The target is the nitroimidazole reductase NimA from Actinomycetes, of the pyridoxamine 5'-phosphate oxidase superfamily.

Target sequence: MEDRRSLRELSRSDALRLLASVAVGRVVFTQRALPAIRPVNHVVTDGLVVFGTHDDSAVSAEVGRARGIVIAYEADEIDVASRTGWSVVVTGLATRVGESALADRYRQLLHPWVGTPNHVITLQPRLVTGFRLVPDLPPAALSAPRPTS

Starting binder: NHDVDLDPGESAAEQMEKLLGLARRMAASLPPRAKVVLGALAERARRFVSRKLANGKEVSYQDLADIKELLSAFYRHLAS

Structure prediction before any mutation:
């Protein structure tokens, strides 16, 4: 018998909590009607997904020209050995934060891996979807292992 | 006219059909590549609503208003 997995849909609050639990995701945006994708680091704060970019980033240029653009933002954590984990996609409005104490606070919350970002972008979540990859059989059906505390 | 009035007295499915109609009208004025990506956003929104309804979850007027705002913002970006 094959050891199968199933997808369990996440609530909005659980999806955002999981997104907050990791520091890296992928911005998916449109340049001239073509898809583009960039890995960035983020935090989830104030009900927003906040990420930093450098001056020369394509995503920052697109956000700066418009009064907000629609992007998708994806993060996940999949354990290949157990074939379990989760994935979250947020679709929403991305805007650039003007230079201010708020932008400085967001920069301090971000722990950039490449260097201090010049621009701070906020993503206001509108459509939030997420799934958890779990074993197909409930644990009670396999033997009642005691939960860890 | 690239707008639509949502009626909270209608079902979520009826309101979503209005939003799909809006997306089709927006797409009619776009070049072929831009039609495709606007259509992808519209389809993602349709699936979002469909999944909530299939799972017995409520689709709020705010969910539908958010979808309208996303479609409008994406259209403006694609048309610029």
């Amino acid at each position: 018998m094959e050891d199968r997995r199933s997808l369990r849909e996440l609530s909005r609050s659980d999806a955002l909590r999981l997104l907050a639990s990791v520091a890296v995701g992928r911005v998916v945006f449109t340049q001239r009607a073509l898809p583009a994708i960039r890995p960035v680091n983020h935090v989830v704060t104030d009900g927003l997904v906040v990420f930093g970019t450098h001056d020369d980033s394509a995503v920052s240029a697109e956000v700066g020209r418009a009064r907000g653009i629609v992007i998708a933002y994806e993060a996940d954590e999949i354990d290949v050995a157990s074939r379990t984990g989760w994935s979250v996609v947020v679709t929403g409005l991305a805007t650039r934060v003007g230079e201010s104490a708020l932008a400085d606070r967001y920069r301090q919350l971000l722990h950039p891996w490449v260097g201090t970002p010049n621009h701070v972008i906020t993503l206001q979540p509108r459509l939030v979807t997420g799934f958890r990859l779990v074993p197909d059989l409930p644990p009670a059906a396999l033997s009642a292992p005691r939960p860890t505390s | 006219n690239h707008d639509v009035d949502l009626d909270p007295g209608e079902s979520a499915a009826e309101q979503m059909e209005k939003l799909l109609g809006l997306a089709r009208r927006m797409a009619a004025s776009l070049p072929p590549r831009a039609k495709v990506v606007l259509g992808a956003l519209a389809e993602r929104a349709r699936r979002f609503v469909s999944r909530k309804l299939a799972n017995g979850k409520e689709v709020s007027y705010q969910d539908l208003a958010d979808i309208k705002e996303l479609l409008s913002a994406f259209y403006r970006h694609l048309a610029s």

Every structure and binding outcome here is a computer prediction rather than a measurement.

Would F74L hurt how this binder sticks to the target? In the starting design, Phe74 on helix 3 rests against the target's Thr30 and Val70.

Prediction: No, it should help a great deal. Leu74 keeps only the Val70 contact, while the binder's Arg44 gains contacts with target Thr91 and Leu127, including a hydrogen bond to the latter's backbone. Losing the bulky ring may let the binder settle closer. This variant becomes the reference, the best design so far, on which trials build.

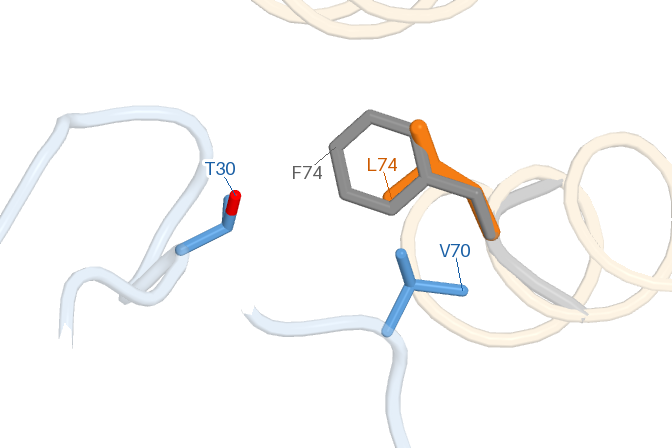
F74L, with the old side chain in gray, the new one in orange, and target Thr30 and Val70 in blue. These views use one predicted model apiece and draw its polar contacts as dashes; a bond that most other predictions lack is treated as absent in the text.

Tighter or looser binding after E69Q? The binder's Glu69, on helix 3, touches target Leu93 and forms a salt bridge with Arg126.

Prediction: Looser. Gln69 hydrogen-bonds to Arg126 but loses the Leu93 contact. A neutral amide is probably a weaker partner for arginine than a charged carboxylate, and Glu69 stays.

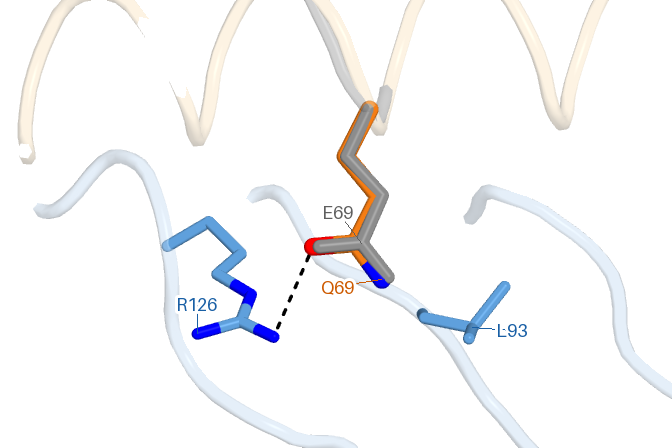
E69Q beside target Leu93 and Arg126.

Would D66E be a step backward for this binder? Its Asp66, on helix 3, lies against target Arg126 and pairs with its charge.

Prediction: Yes, binding worsens. Glu66 keeps both the packing and the salt bridge, so the contacts do not explain the loss. The longer side chain may be harder to hold in place.

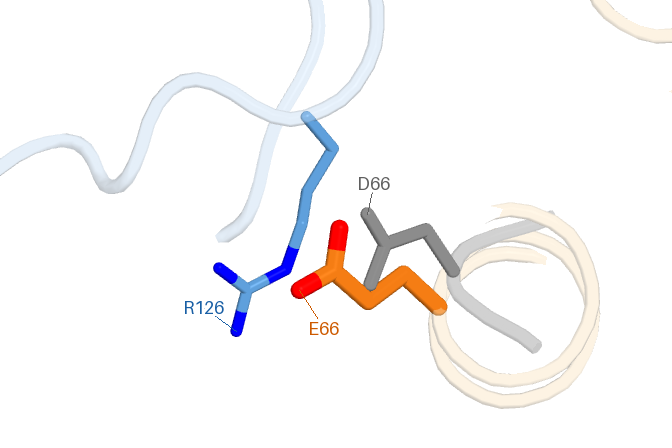
D66E with target Arg126.

Would H77Q weaken the binder's hold? His77, near the end of its helix 3, touches target Thr30 and Ile69 and hydrogen-bonds to Glu62.

Prediction: No, likely no real effect. Gln77 keeps the Ile69 contact and hydrogen-bonds to the backbone of target Val70, while binder Arg44 stops packing against target Thr91. One polar contact seems to stand in for another. The reference keeps His77.

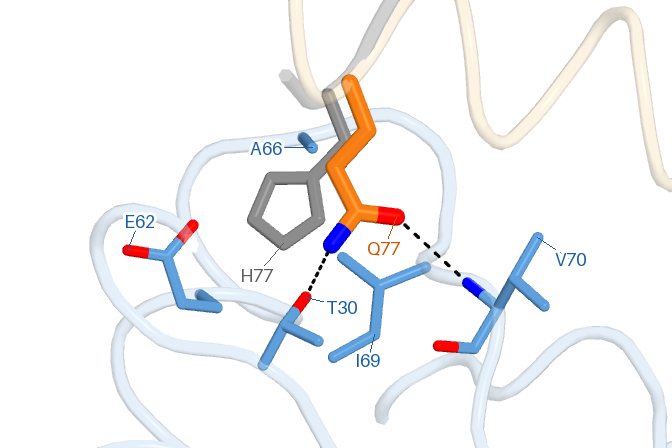
H77Q among target Thr30, Glu62, Ile69 and Val70.

Is binding tighter or looser after F48I? Phe48, on the binder's helix 2, lies across Leu127 and Thr129 of a target strand.

Prediction: Much looser. The variant has no reliable modelled placement on the target, so its contacts cannot be read. Isoleucine is also hydrophobic, but its short, branched shape probably cannot cover the strand as a flat ring does.

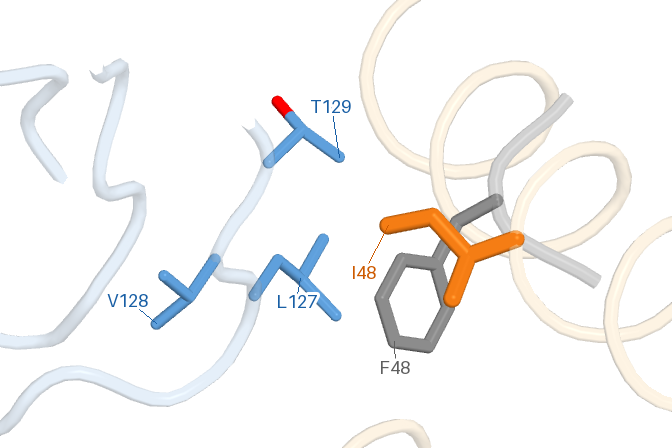
F48I next to target Leu127, Val128 and Thr129.

Would L70K set this binder back? Its Leu70, on helix 3, nestles among the target's Val70, Gly92, Leu93, Arg126 and Leu127.

Prediction: Yes, binding worsens sharply, and no dependable complex emerges. Lysine would bring a positive charge into a largely nonpolar patch, right beside Arg126, which is likely to be costly.

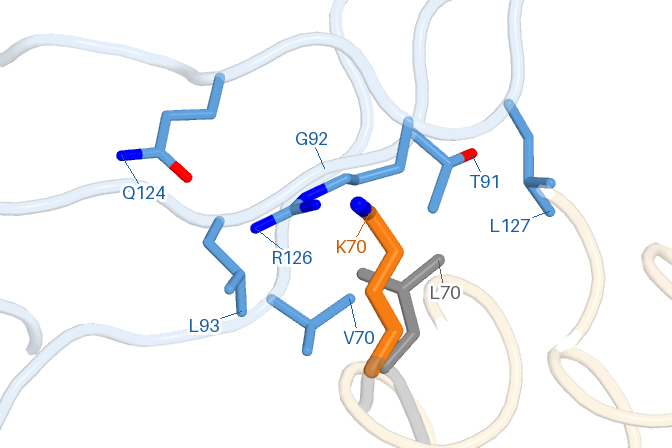
L70K laid onto the reference pose, with target Val70, Gly92, Leu93, Arg126 and Leu127.

Would L70Q hurt how the binder sticks? This trial puts a neutral amide in place of the same leucine, which sits between target Val70 and Leu127.

Prediction: Yes, it is expected to hurt badly, and the binder's position is again uncertain. Charge alone therefore cannot be the trouble. The patch appears to need a hydrophobic side chain, so Leu70 stays.

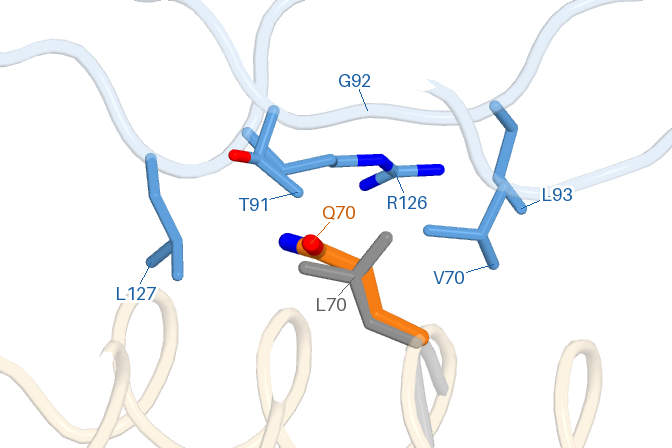
L70Q superimposed on the reference pose, near target Val70, Leu93, Arg126 and Leu127.

Tighter or looser after D66T? The swap replaces the binder's helix 3 aspartate that packs and pairs with target Arg126.

Prediction: Far looser. Thr66 still touches Arg126, but the salt bridge is gone. Together with the milder loss from glutamate, this suggests that negative charge matters most here, and that a short side chain presents it best.

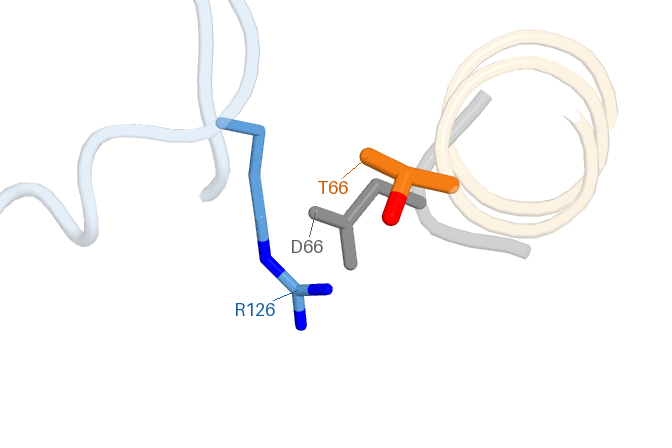
D66T beside target Arg126.

Would A45V be a step backward? Ala45, on the binder's helix 2, only grazes target Leu127.

Prediction: Yes, a long one, with no trustworthy bound arrangement. Valine's extra methyl groups may crowd the interface or disturb the binder's own helices. A residue that makes little contact can still have little room to grow.

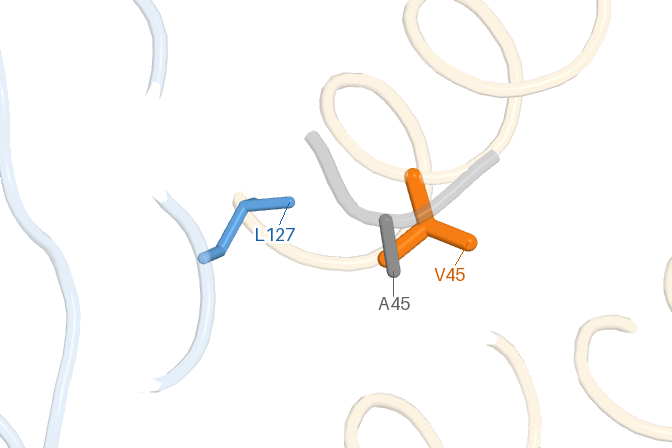
A45V with target Leu127.

Would H77W harm the binder's grip? Its His77 sits against target Thr30 and Ile69, with a hydrogen bond to Glu62.

Prediction: Yes, it should do serious harm. The variant cannot be placed on the target with any certainty. Tryptophan's double ring is plausibly too large for a site that accepts histidine or glutamine.

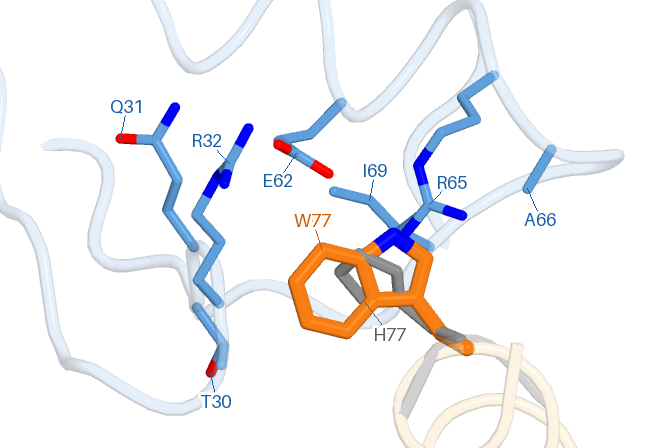
H77W amid target Thr30, Glu62, Arg65, Ala66 and Ile69.

Does binding tighten or loosen with H77V? Here a small nonpolar residue replaces the binder histidine that reaches target Thr30, Glu62 and Ile69.

Prediction: It loosens greatly. Val77 touches only Ile69, and its side chain cannot hydrogen-bond. Taken together, the swaps at this position point to a need for a medium-sized polar residue, and His77 remains.

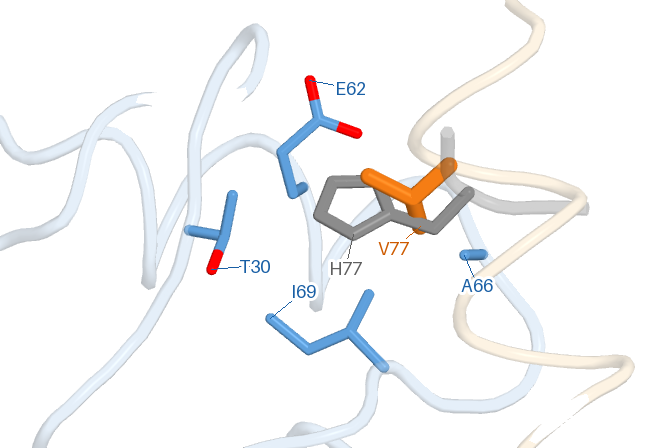
H77V with target Thr30, Glu62, Ala66 and Ile69.

Would L74Q be a step backward for this binder? Its Leu74, on helix 3, leans on target Val70.

Prediction: No, a step forward. Gln74 still touches Val70. Elsewhere, binder Leu41 now meets that valine and binder Arg51 packs against target Glu9, though binder Arg44 loses its packing with target Thr91. Like leucine, glutamine is slimmer than phenylalanine, and its polar tip may suit the surroundings of target Thr30. This variant becomes the reference.

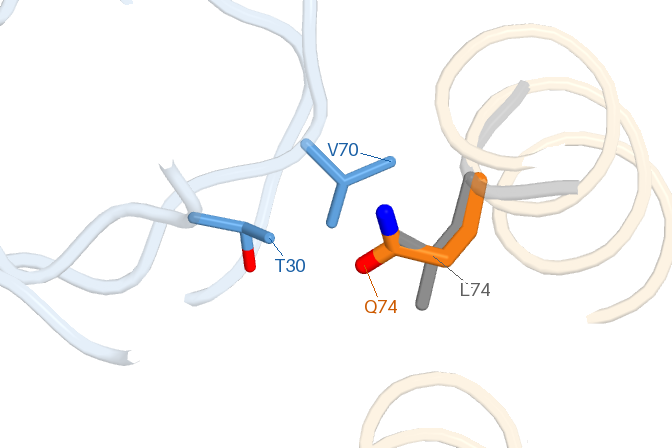
L74Q beside target Thr30 and Val70.

Would L78H hurt how the binder sticks? Leu78, at the end of its helix 3, just brushes target Thr30.

Prediction: Yes, severely, and no convincing bound structure results. So light a contact does not account for the drop. The leucine may help hold the binder's helices together, a job a polar ring would do poorly.

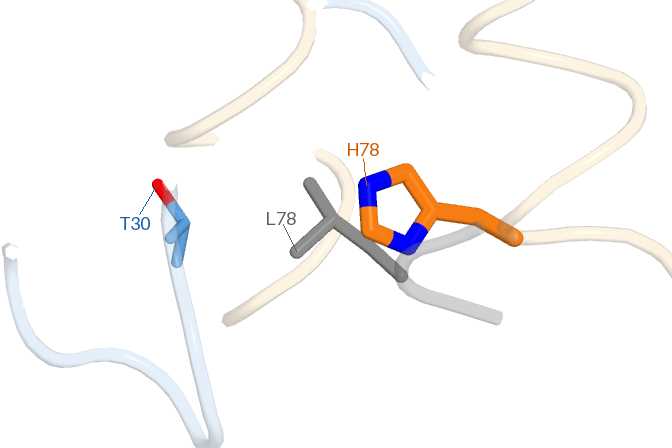
L78H near target Thr30.

Tighter or looser binding after V37A? Val37, on the binder's helix 2, contacts target Thr30 and the loop residue Ala33.

Prediction: Tighter. Ala37 only skims Ala33, but binder Gln74 gains a hydrogen bond to Thr30, and binder Leu78 comes to rest on Ala33. Trimming helix 2 probably lets helix 3 approach this part of the target. The swap is carried into the reference.

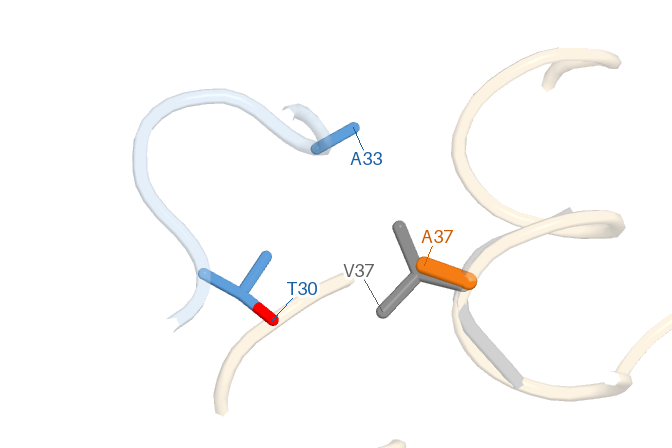
V37A with target Thr30 and Ala33.

Would R33K set the binder back? Its Arg33, on helix 2, lies along Leu34 in a target loop.

Prediction: No, more like standing still. Lys33 makes only glancing contact with target Ala33 and Leu34, which suggests that the arginine's packing contributes little. The reference keeps Arg33.

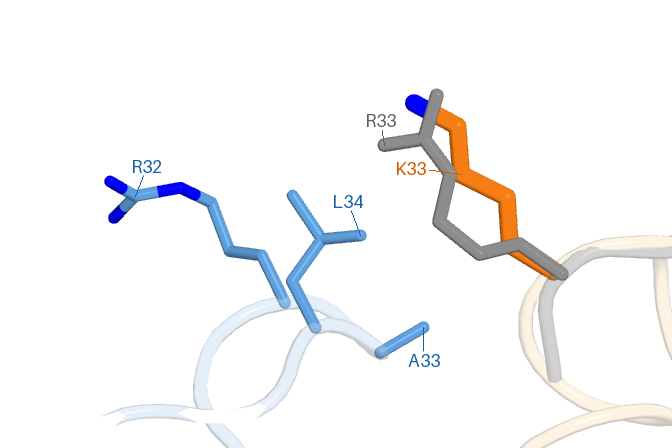
R33K alongside target Arg32, Ala33 and Leu34.

Would F48K weaken the binder's hold? The ring of its Phe48 covers target Leu127 and Thr129.

Prediction: Yes, by a wide margin. Lys48 forms a salt bridge with target Glu9 and a hydrogen bond to the backbone of Val128. However, binder Arg44 loses its hydrogen bonds to Thr129 and the Leu127 backbone, and binder Ile67 parts from Leu127. The new polar links apparently cannot replace the ring and the contacts it supports.

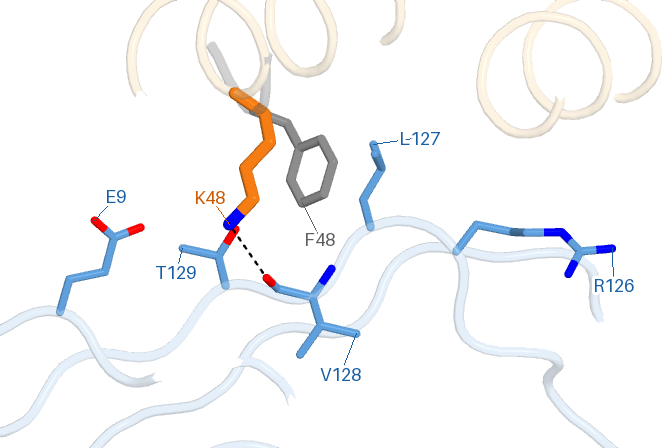
F48K with target Glu9, Leu127, Val128 and Thr129.

Is binding tighter or looser after L70E? The binder's Leu70 fills the patch formed by target Val70, Gly92, Leu93, Arg126 and Leu127.

Prediction: Much looser, with the bound geometry left in doubt. Even with Arg126 nearby, burying a carboxylate probably costs too much. Positive, neutral polar and negative replacements all fall far short of leucine.

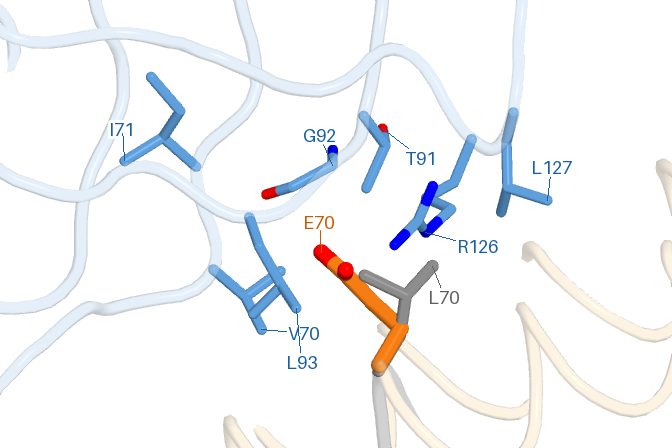
L70E overlaid on the reference pose, among target Val70, Gly92, Leu93, Arg126 and Leu127.

Would R51M be a step backward? Arg51, on the binder's helix 2, forms a salt bridge with target Glu9.

Prediction: No, binding stays about level. Met51 rests against Glu9 with no charge pairing. The bridge may be exposed to water and worth little, or the packing may make up for it. Arg51 is retained.

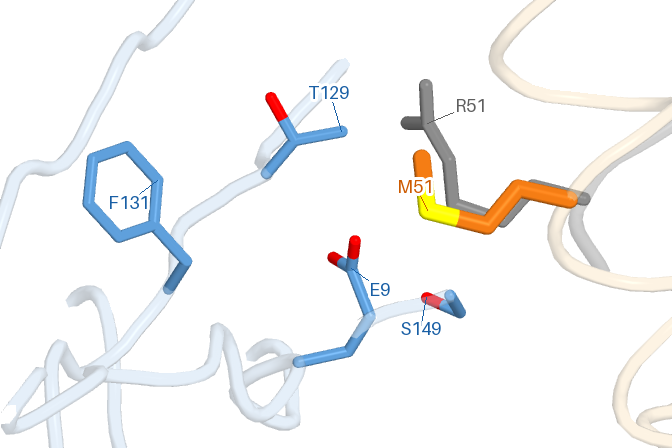
R51M near target Glu9, Thr129 and Phe131.

Would F48M hurt how this binder sticks to the target? A flexible nonpolar chain replaces the helix 2 ring that lies on target Leu127 and Thr129.

Prediction: Yes, it is expected to hurt. Met48 keeps both contacts, but binder Asn55 loses its hydrogen bond to target Glu9, and binder Ile67 and His77 lose touch with target Leu127 and Ala66, respectively. Methionine seems to mimic the ring better than isoleucine or lysine does, yet without seating the binder in quite the same way.

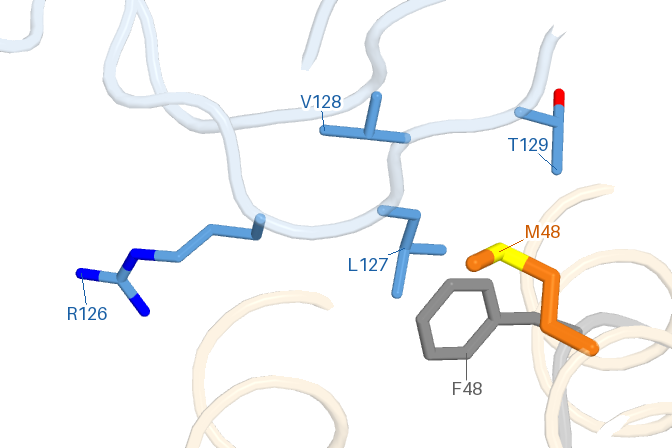
F48M beside target Arg126, Leu127, Val128 and Thr129.

Which design comes out best overall? It is the one with Gln74, reached through Leu74, and Ala37. It is predicted to bind far better than the start, and its interface is modelled with confidence.

Final binder: NHDVDLDPGESAAEQMEKLLGLARRMAASLPPRAKVALGALAERARRFVSRKLANGKEVSYQDLADIKELLSAQYRHLAS

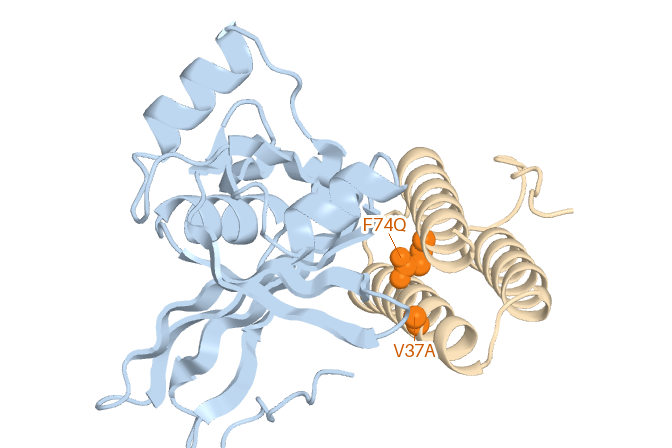
The whole final complex, with the target in pale blue, the binder in pale orange, and the side chains changed by V37A and F74Q as orange spheres.

What does this target want from a binder? The predictions favor a hydrophobic center against the target's strands: binder Leu70 in the patch around target Val70 and Leu127, and the ring of binder Phe48 over target Leu127 and Thr129. Binder Arg44, never swapped itself, hydrogen-bonds to these strands. Target Arg126 is best met by acids, with Asp66 and Glu69 preferred on the binder.

Near target Thr30, the predictions favor medium-sized polar side chains at binder positions 74 and 77, a small one at 37, and leucine at 78. Positions 33 and 51 appear more forgiving. In the binder, the predictions argue against polar or charged residues at 70, losing the ring at 48, removing the charge at 66 or 69, and excess bulk at 37, 45, 74 or 77.